Scientist: The target is a TlpA family protein disulfide reductase from Acidobacteriota.

Its sequence is: MFALIAIYFIGSCGISNGPSTLNPSSREQDGVEQGERERGTQIGQMAPDFELEKVGGGKVSLSDLRGKPAVLVFWTAWCPSCKEEAKHVNKLATEFEPKGVNIVGINIGEGDARISQGIKEFGIRYTVLKDKDTSVARRYKVIGTPTVVFLDRRGIVRYFGNELPKNYAEILDEALKN

The starting minibinder is: SPRREYVIYIFAIIGISEEQALRRAKRIAKRKGIKEEDYDISIKRVPAGLLNWYLVYFREKKKQ

Computed backbone of the complex, before any changes:
Amino acid sequence: MFALIAIYFIGSCGISNGPSTLNPSSREQDGVEQGERERGTQIGQMAPDFELEKVGGGKVSLSDLRGKPAVLVFWTAWCPSCKEEAKHVNKLATEFEPKGVNIVGINIGEGDARISQGIKEFGIRYTVLKDKDTSVARRYKVIGTPTVVFLDRRGIVRYFGNELPKNYAEILDEALKN
Amino acid sequence: SPRREYVIYIFAIIGISEEQALRRAKRIAKRKGIKEEDYDISIKRVPAGLLNWYLVYFREKKKQ
């Protein structure tokens, strides 16, 4: 009667219901097709995965950032605009890290000595991760630096661009509410 | 002097060719509100690691 639920456990309702096969598989493998249709860098997409070594030791993954909004800044130590942008990101970090926003720089394809030099020269005061083989920059479709990405608590892209957006405070305040 | 005489924008771009890097820089410039026709554009390949990097310069034209 109400076996529609269990249904589908049984078989014959017009509802797709195969017992366990229907629900669990459709929820997870359901065309979620792992990131191909959902993951990307357009507004509203789940951001591409990563796990990168952190300057100073340890590793940070995208899943480690979930639960809090995040700002990702792709940069290189030789990029002229990256130095200026780092000043703006430092200011944002001072204001929003205490409010529960993760601020993370992602260095593209440089070795430890160059990264350390760039951190010092640019005065970077937020966490820096190392994309040594450039694979994360490629997955994020980075075409130049700096590239700035805002993620909400679930890792959904809310901004993607080549500078901090003018309304960054409004975006981050909204992300903190949800 | 405290201000530059002419504006210069410099874009660090990843590309497989100068042509692609120029297109990418122009796209970024357009999104930032930079009117391409007001600038002389030049490009230089940068030997930097695993990627083909370019610096694309947008130098404000002198009005004569």

Colleague: The structures are modeled, so every effect on binding is a prediction rather than a measurement.

Scientist: What happens with binder Arg24 to Phe, Leu50 to Trp and Leu51 to Ile?

Colleague: That variant is far inferior by the score. Originally, helix residue Arg24 rests against target Ile143, Leu50 against target Asp133 and Thr134, and Leu51 against Thr134. The new rings may be too bulky, but the variant has no reliable placement to inspect.

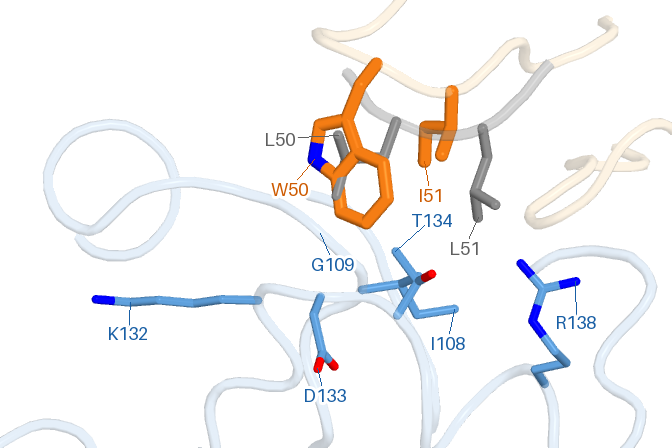
Leu50 to Trp and Leu51 to Ile are overlaid on the earlier pose, with old side chains gray, new ones orange and target residues, including Asp133 and Thr134, blue. These views use one predicted model apiece and draw its polar contacts as dashes; the description keeps to bonds found in a majority of the models.

Scientist: And Ala12 to Thr, Glu37 to Lys and Leu50 to Pro?

Colleague: This is superior by the score and becomes the working design. In the first strand, Thr12 keeps alanine's packing against target Trp78 and Cys79 and its backbone hydrogen bond to target Thr145. In the loops, position 37 still makes no lasting contact, while Pro50 only grazes target Thr134. These contacts don't explain the gain.

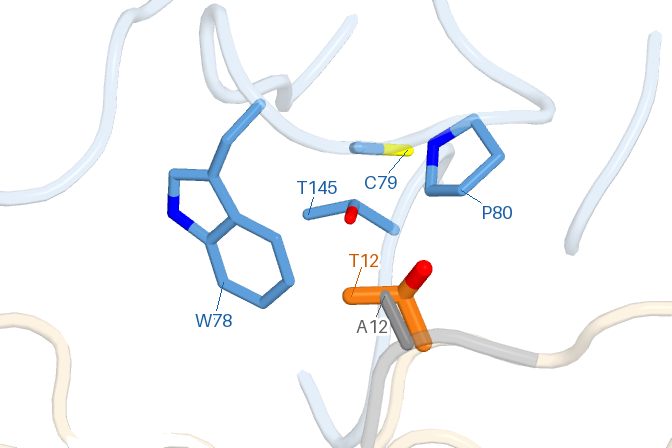
Ala12 to Thr is shown beside target Trp78, Cys79 and Thr145.

Scientist: How about Arg24 to Val, Ile28 to Phe and Val46 to Tyr?

Colleague: By the score it is far inferior, and its placement is uncertain. Binder Arg24 and Ile28 normally cover target Ile143, while Val46 in the second strand meets target Trp78. Reshaping both patches may spoil their fit.

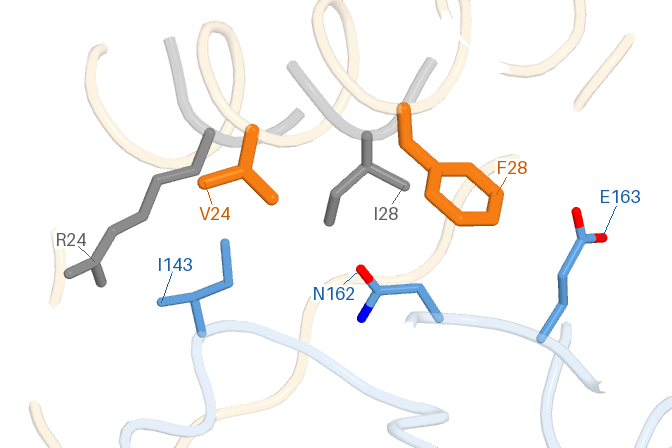
Ile28 to Phe and Arg24 to Val are overlaid near target Ile143 and Asn162.

Scientist: What of Thr12 to Pro, Lys32 to Met and Leu55 to Met?

Colleague: The result is far inferior, with no dependable pose. Proline lacks a backbone NH and could disrupt pairing with target Thr145. Methionine cannot keep Lys32's salt bridge to target Glu163, and may fit target Trp78 and Pro80 less well than Leu55 does.

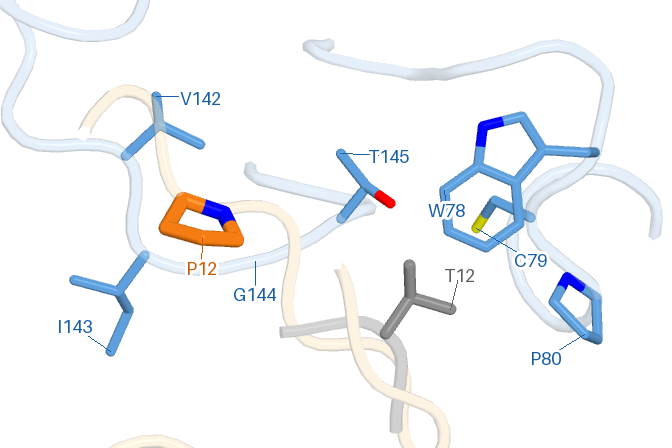
Thr12 to Pro is overlaid near target Trp78, Cys79 and Thr145.

Scientist: Suppose we take Val7 to Pro, Lys35 to Leu and Val46 to Ile?

Colleague: It is about level by the score, so the working design stays. Loop positions 7 and 35 have no stable target contact before or after. Ile46 meets target Trp78 as valine does, suggesting room for a slightly larger hydrocarbon.

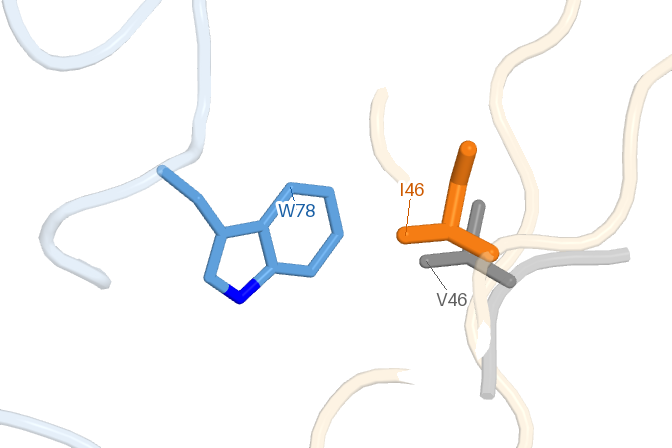
Val46 to Ile is shown beside target Trp78.

Scientist: And Val7 to Pro with Arg31 to Lys and Pro47 to Glu?

Colleague: That combination is superior by the score, and all three carry forward. Lys31 loses arginine's faint contact with target Asn162, and positions 7 and 47 stay off the interface, so the contacts offer no clear reason.

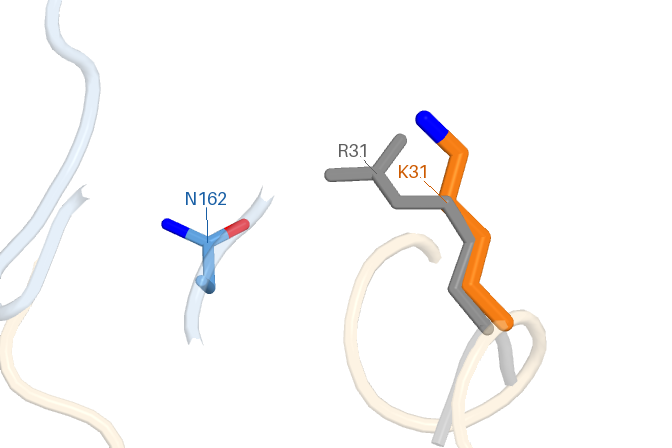
Arg31 to Lys appears with target Asn162.

Scientist: What do Arg24 to Ser, Val46 to Ile and Leu51 to Lys do?

Colleague: They give a far inferior variant that cannot be placed reliably. Serine offers target Ile143 little surface, and lysine brings charge where Leu51 meets target Thr134. Since Ile46 is tolerated in an earlier variant, those two are likelier causes.

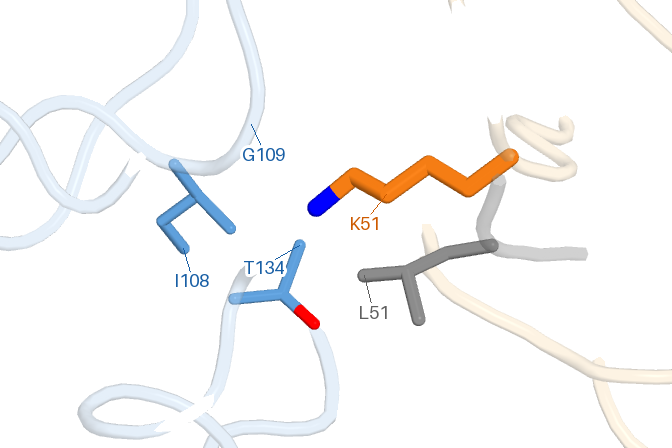
Leu51 to Lys appears with target Ile108, Gly109 and Thr134.

Scientist: How do Ala48 to Trp, Leu51 to Thr and Trp53 to His fare?

Colleague: The score marks them far inferior, and the pose is unresolved. In the working design, third-strand Trp53 spans target Thr76, Trp78, Ile108 and Thr145. Histidine probably covers less of that surface, while tryptophan replacing the small Ala48 may crowd target Trp78.

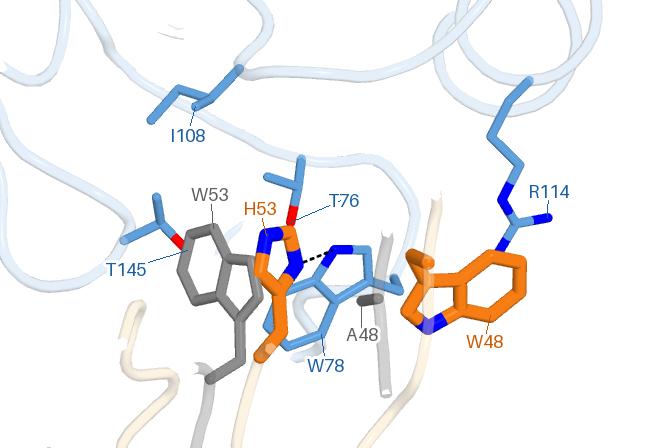
Trp53 to His and Ala48 to Trp appear with target Thr76, Trp78 and Ile108.

Scientist: What about Ile13 to Ser, Ile14 to Lys and Val46 to Lys?

Colleague: Far inferior by the score, with no trustworthy placement. Binder Ile14 normally lies against target Val142 and Ile143 and pairs with the latter's backbone. Lysine plausibly suits neither that nonpolar patch nor Val46's place against target Trp78.

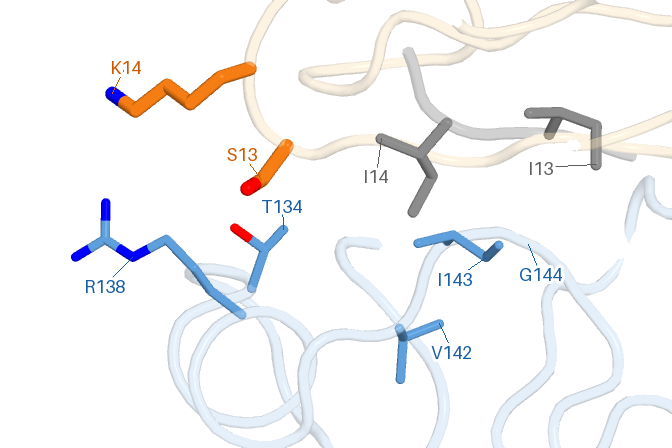
Ile14 to Lys and Ile13 to Ser are overlaid near target Val142, Ile143 and Gly144.

Scientist: And Ile13 to Arg, Ile14 to Thr and Ala48 to Leu?

Colleague: This too is far inferior, and its contacts are uncertain. Ile13 only brushes target Ile143 and Gly144, so lost hydrophobic surface at binder position 14, or leucine crowding target Trp78, may matter more.

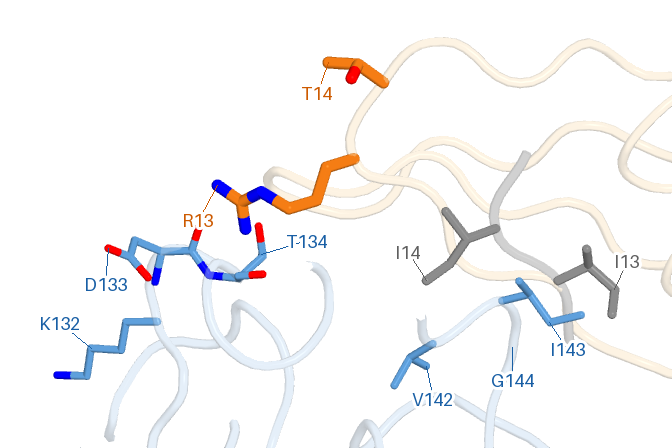
Ile14 to Thr and Ile13 to Arg are overlaid near target Thr134, Val142 and Ile143.

Scientist: What follows from Ile13 to Lys, Arg27 to Met and Leu51 to Pro?

Colleague: A far inferior variant, lacking a convincing pose. Ile13 and Arg27 ordinarily touch the target only lightly. Proline might distort the strand that holds Leu51 against target Thr134, though its effect isn't isolated.

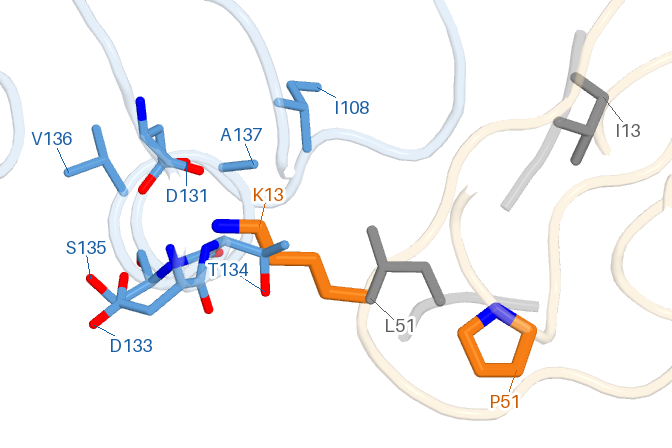
Ile13 to Lys and Leu51 to Pro are overlaid near target Ile108, Asp133 and Thr134.

Scientist: How about Ile10 to Val, Arg24 to Leu and Leu51 to Val?

Colleague: By the score, that is far inferior. First-strand Val10 keeps the backbone hydrogen bond to target Ser81 but loses isoleucine's packing against target Pro80. Leu24 and Val51 retain their partners, and Pro50 settles against target Thr134. The shorter reach at position 10 may contribute.

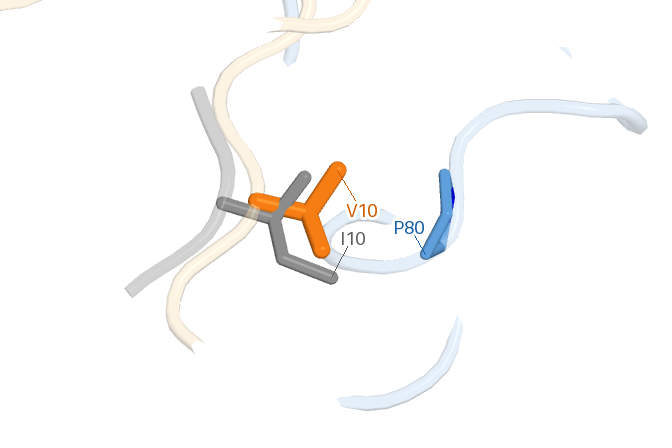
Ile10 to Val is shown with target Pro80.

Scientist: And Ile13 to Met, Ala48 to Val and Trp53 to Met?

Colleague: The variant is far inferior and has no reliable pose. All three remain nonpolar, so shape seems to matter. Flexible methionine probably cannot substitute for Trp53's broad ring against target Trp78 and Ile108, and Val48 adds bulk nearby.

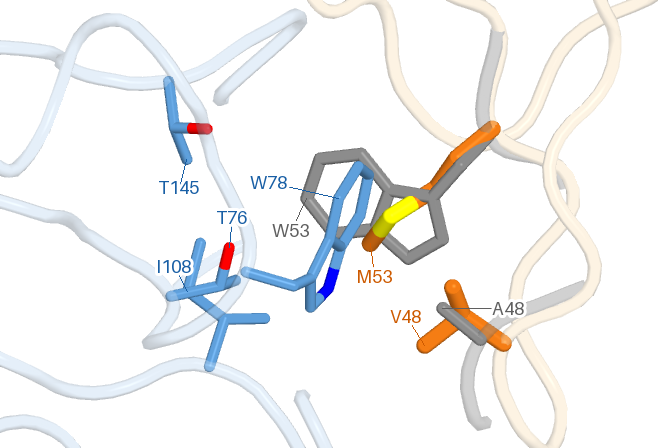
Trp53 to Met and Ala48 to Val are overlaid near target Trp78, Ile108 and Thr145.

Scientist: What happens with Thr12 to Ala, Val46 to Ile and Asn52 to Ile?

Colleague: It comes out far inferior by the score. Ala12 keeps threonine's contacts and position 52 stays off the target, but the binder shifts. Position 46 loses target Trp78 and Leu55 loses target Pro80, which may outweigh Pro50's new packing against target Gly109 and Thr134.

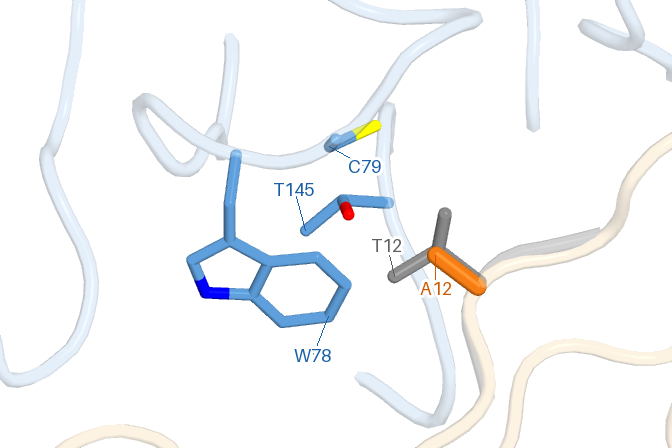
Thr12 to Ala appears near target Trp78, Cys79 and Thr145, with the old binder overlaid on the new pose.

Scientist: What of Ile10 to Asn, Arg24 to Ile and Arg27 to Asn?

Colleague: That set is far inferior. Ile24 still meets target Ile143, while Asn27 loses arginine's light touch there. Like valine, Asn10 keeps the bond to target Ser81 but gives up target Pro80, again suggesting that this packing matters.

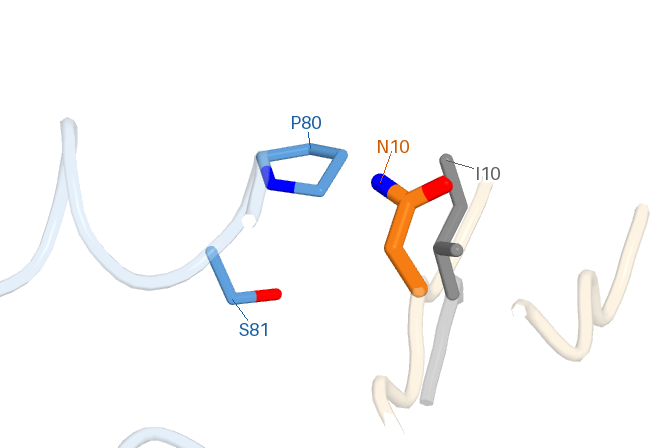
Ile10 to Asn is shown with target Pro80 and Ser81.

Scientist: And Ile10 to Thr, Val46 to Thr and Leu51 to Ile?

Colleague: Also far inferior by the score. Thr46 and Ile51 keep their partners, Thr10 still bonds to target Ser81, and Pro50 gains target Gly109. However, positions 10 and 55 both lose target Pro80, and Lys32 no longer rests against target Glu163. Those losses plausibly dominate.

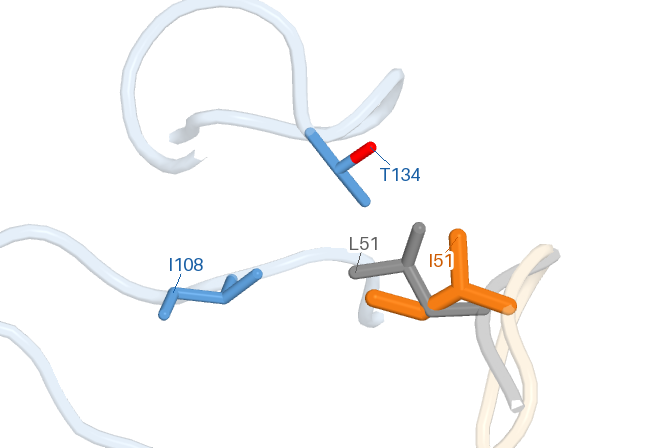
Leu51 to Ile appears near target Ile108 and Thr134, with the old binder overlaid on the new pose.

Scientist: How do Tyr9 to His, Gly15 to Ala and Asn52 to Ile fare?

Colleague: Together they are superior by the score and join the working design. None of these strand positions contacts the target steadily before or after, although Pro50 now rests against target Thr134. An indirect effect on the binder's shape is possible, but no single replacement can be credited.

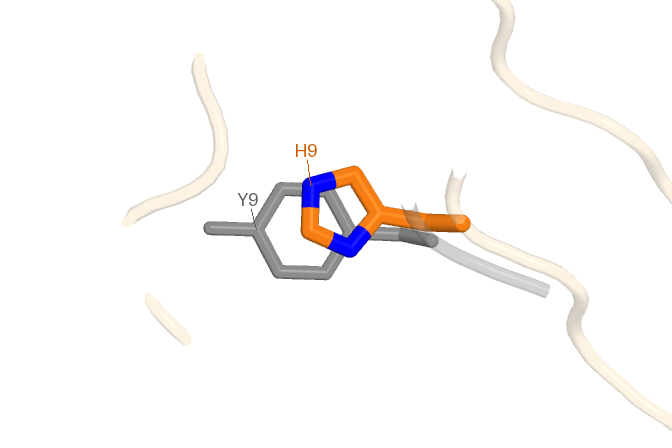
Tyr9 to His is shown with no target residue near enough to draw.

Scientist: Which design is best overall?

Colleague: This working design, which is far superior to the start by the score and has a confidently predicted interface. It carries Pro7, His9, Thr12, Ala15, Lys31, Lys37, Glu47, Pro50 and Ile52.

Its sequence is: SPRREYPIHIFTIIAISEEQALRRAKRIAKKKGIKEKDYDISIKRVEAGPLIWYLVYFREKKKQ

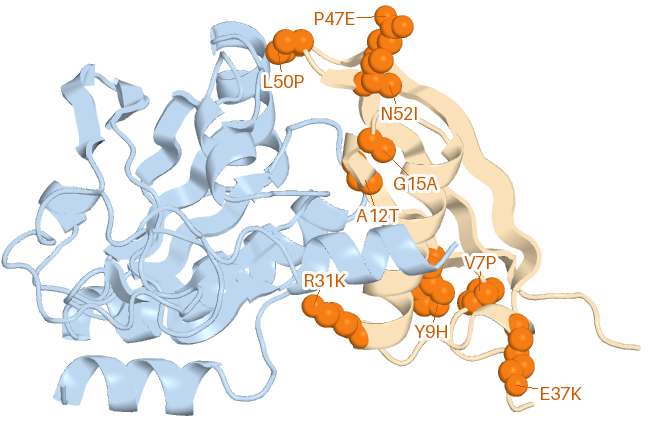
The final complex shows the target in pale blue and the binder in pale orange, with side chains changed from the start as orange spheres.

Scientist: So what does this target want from a binder?

Colleague: The predictions favor a strand whose backbone pairs with target Thr145 and Ile143 through binder positions 12 and 14. Along it, they favor isoleucine at 10 to reach target Pro80, a small residue such as threonine at 12, and hydrophobic isoleucine at 14.

Around target Trp78, they favor the binder's broad Trp53 ring, small Ala48, and aliphatic Val46 and Leu55. Binder Pro50 and Leu51 cover target Thr134. On the helix, long Arg24 and nonpolar Ile28 meet target Ile143, while positive Lys32 meets target Glu163.

The predictions disfavor variants with shorter side chains at 10 or 53, polar ones at 14, extra bulk at 48, proline at 12, or the replacements tried at 13, 24 and 51. Because replacements come in groups, each preference is an inference. Overall, the predictions favor preserving this largely nonpolar core and its backbone bonds while varying the positions around it.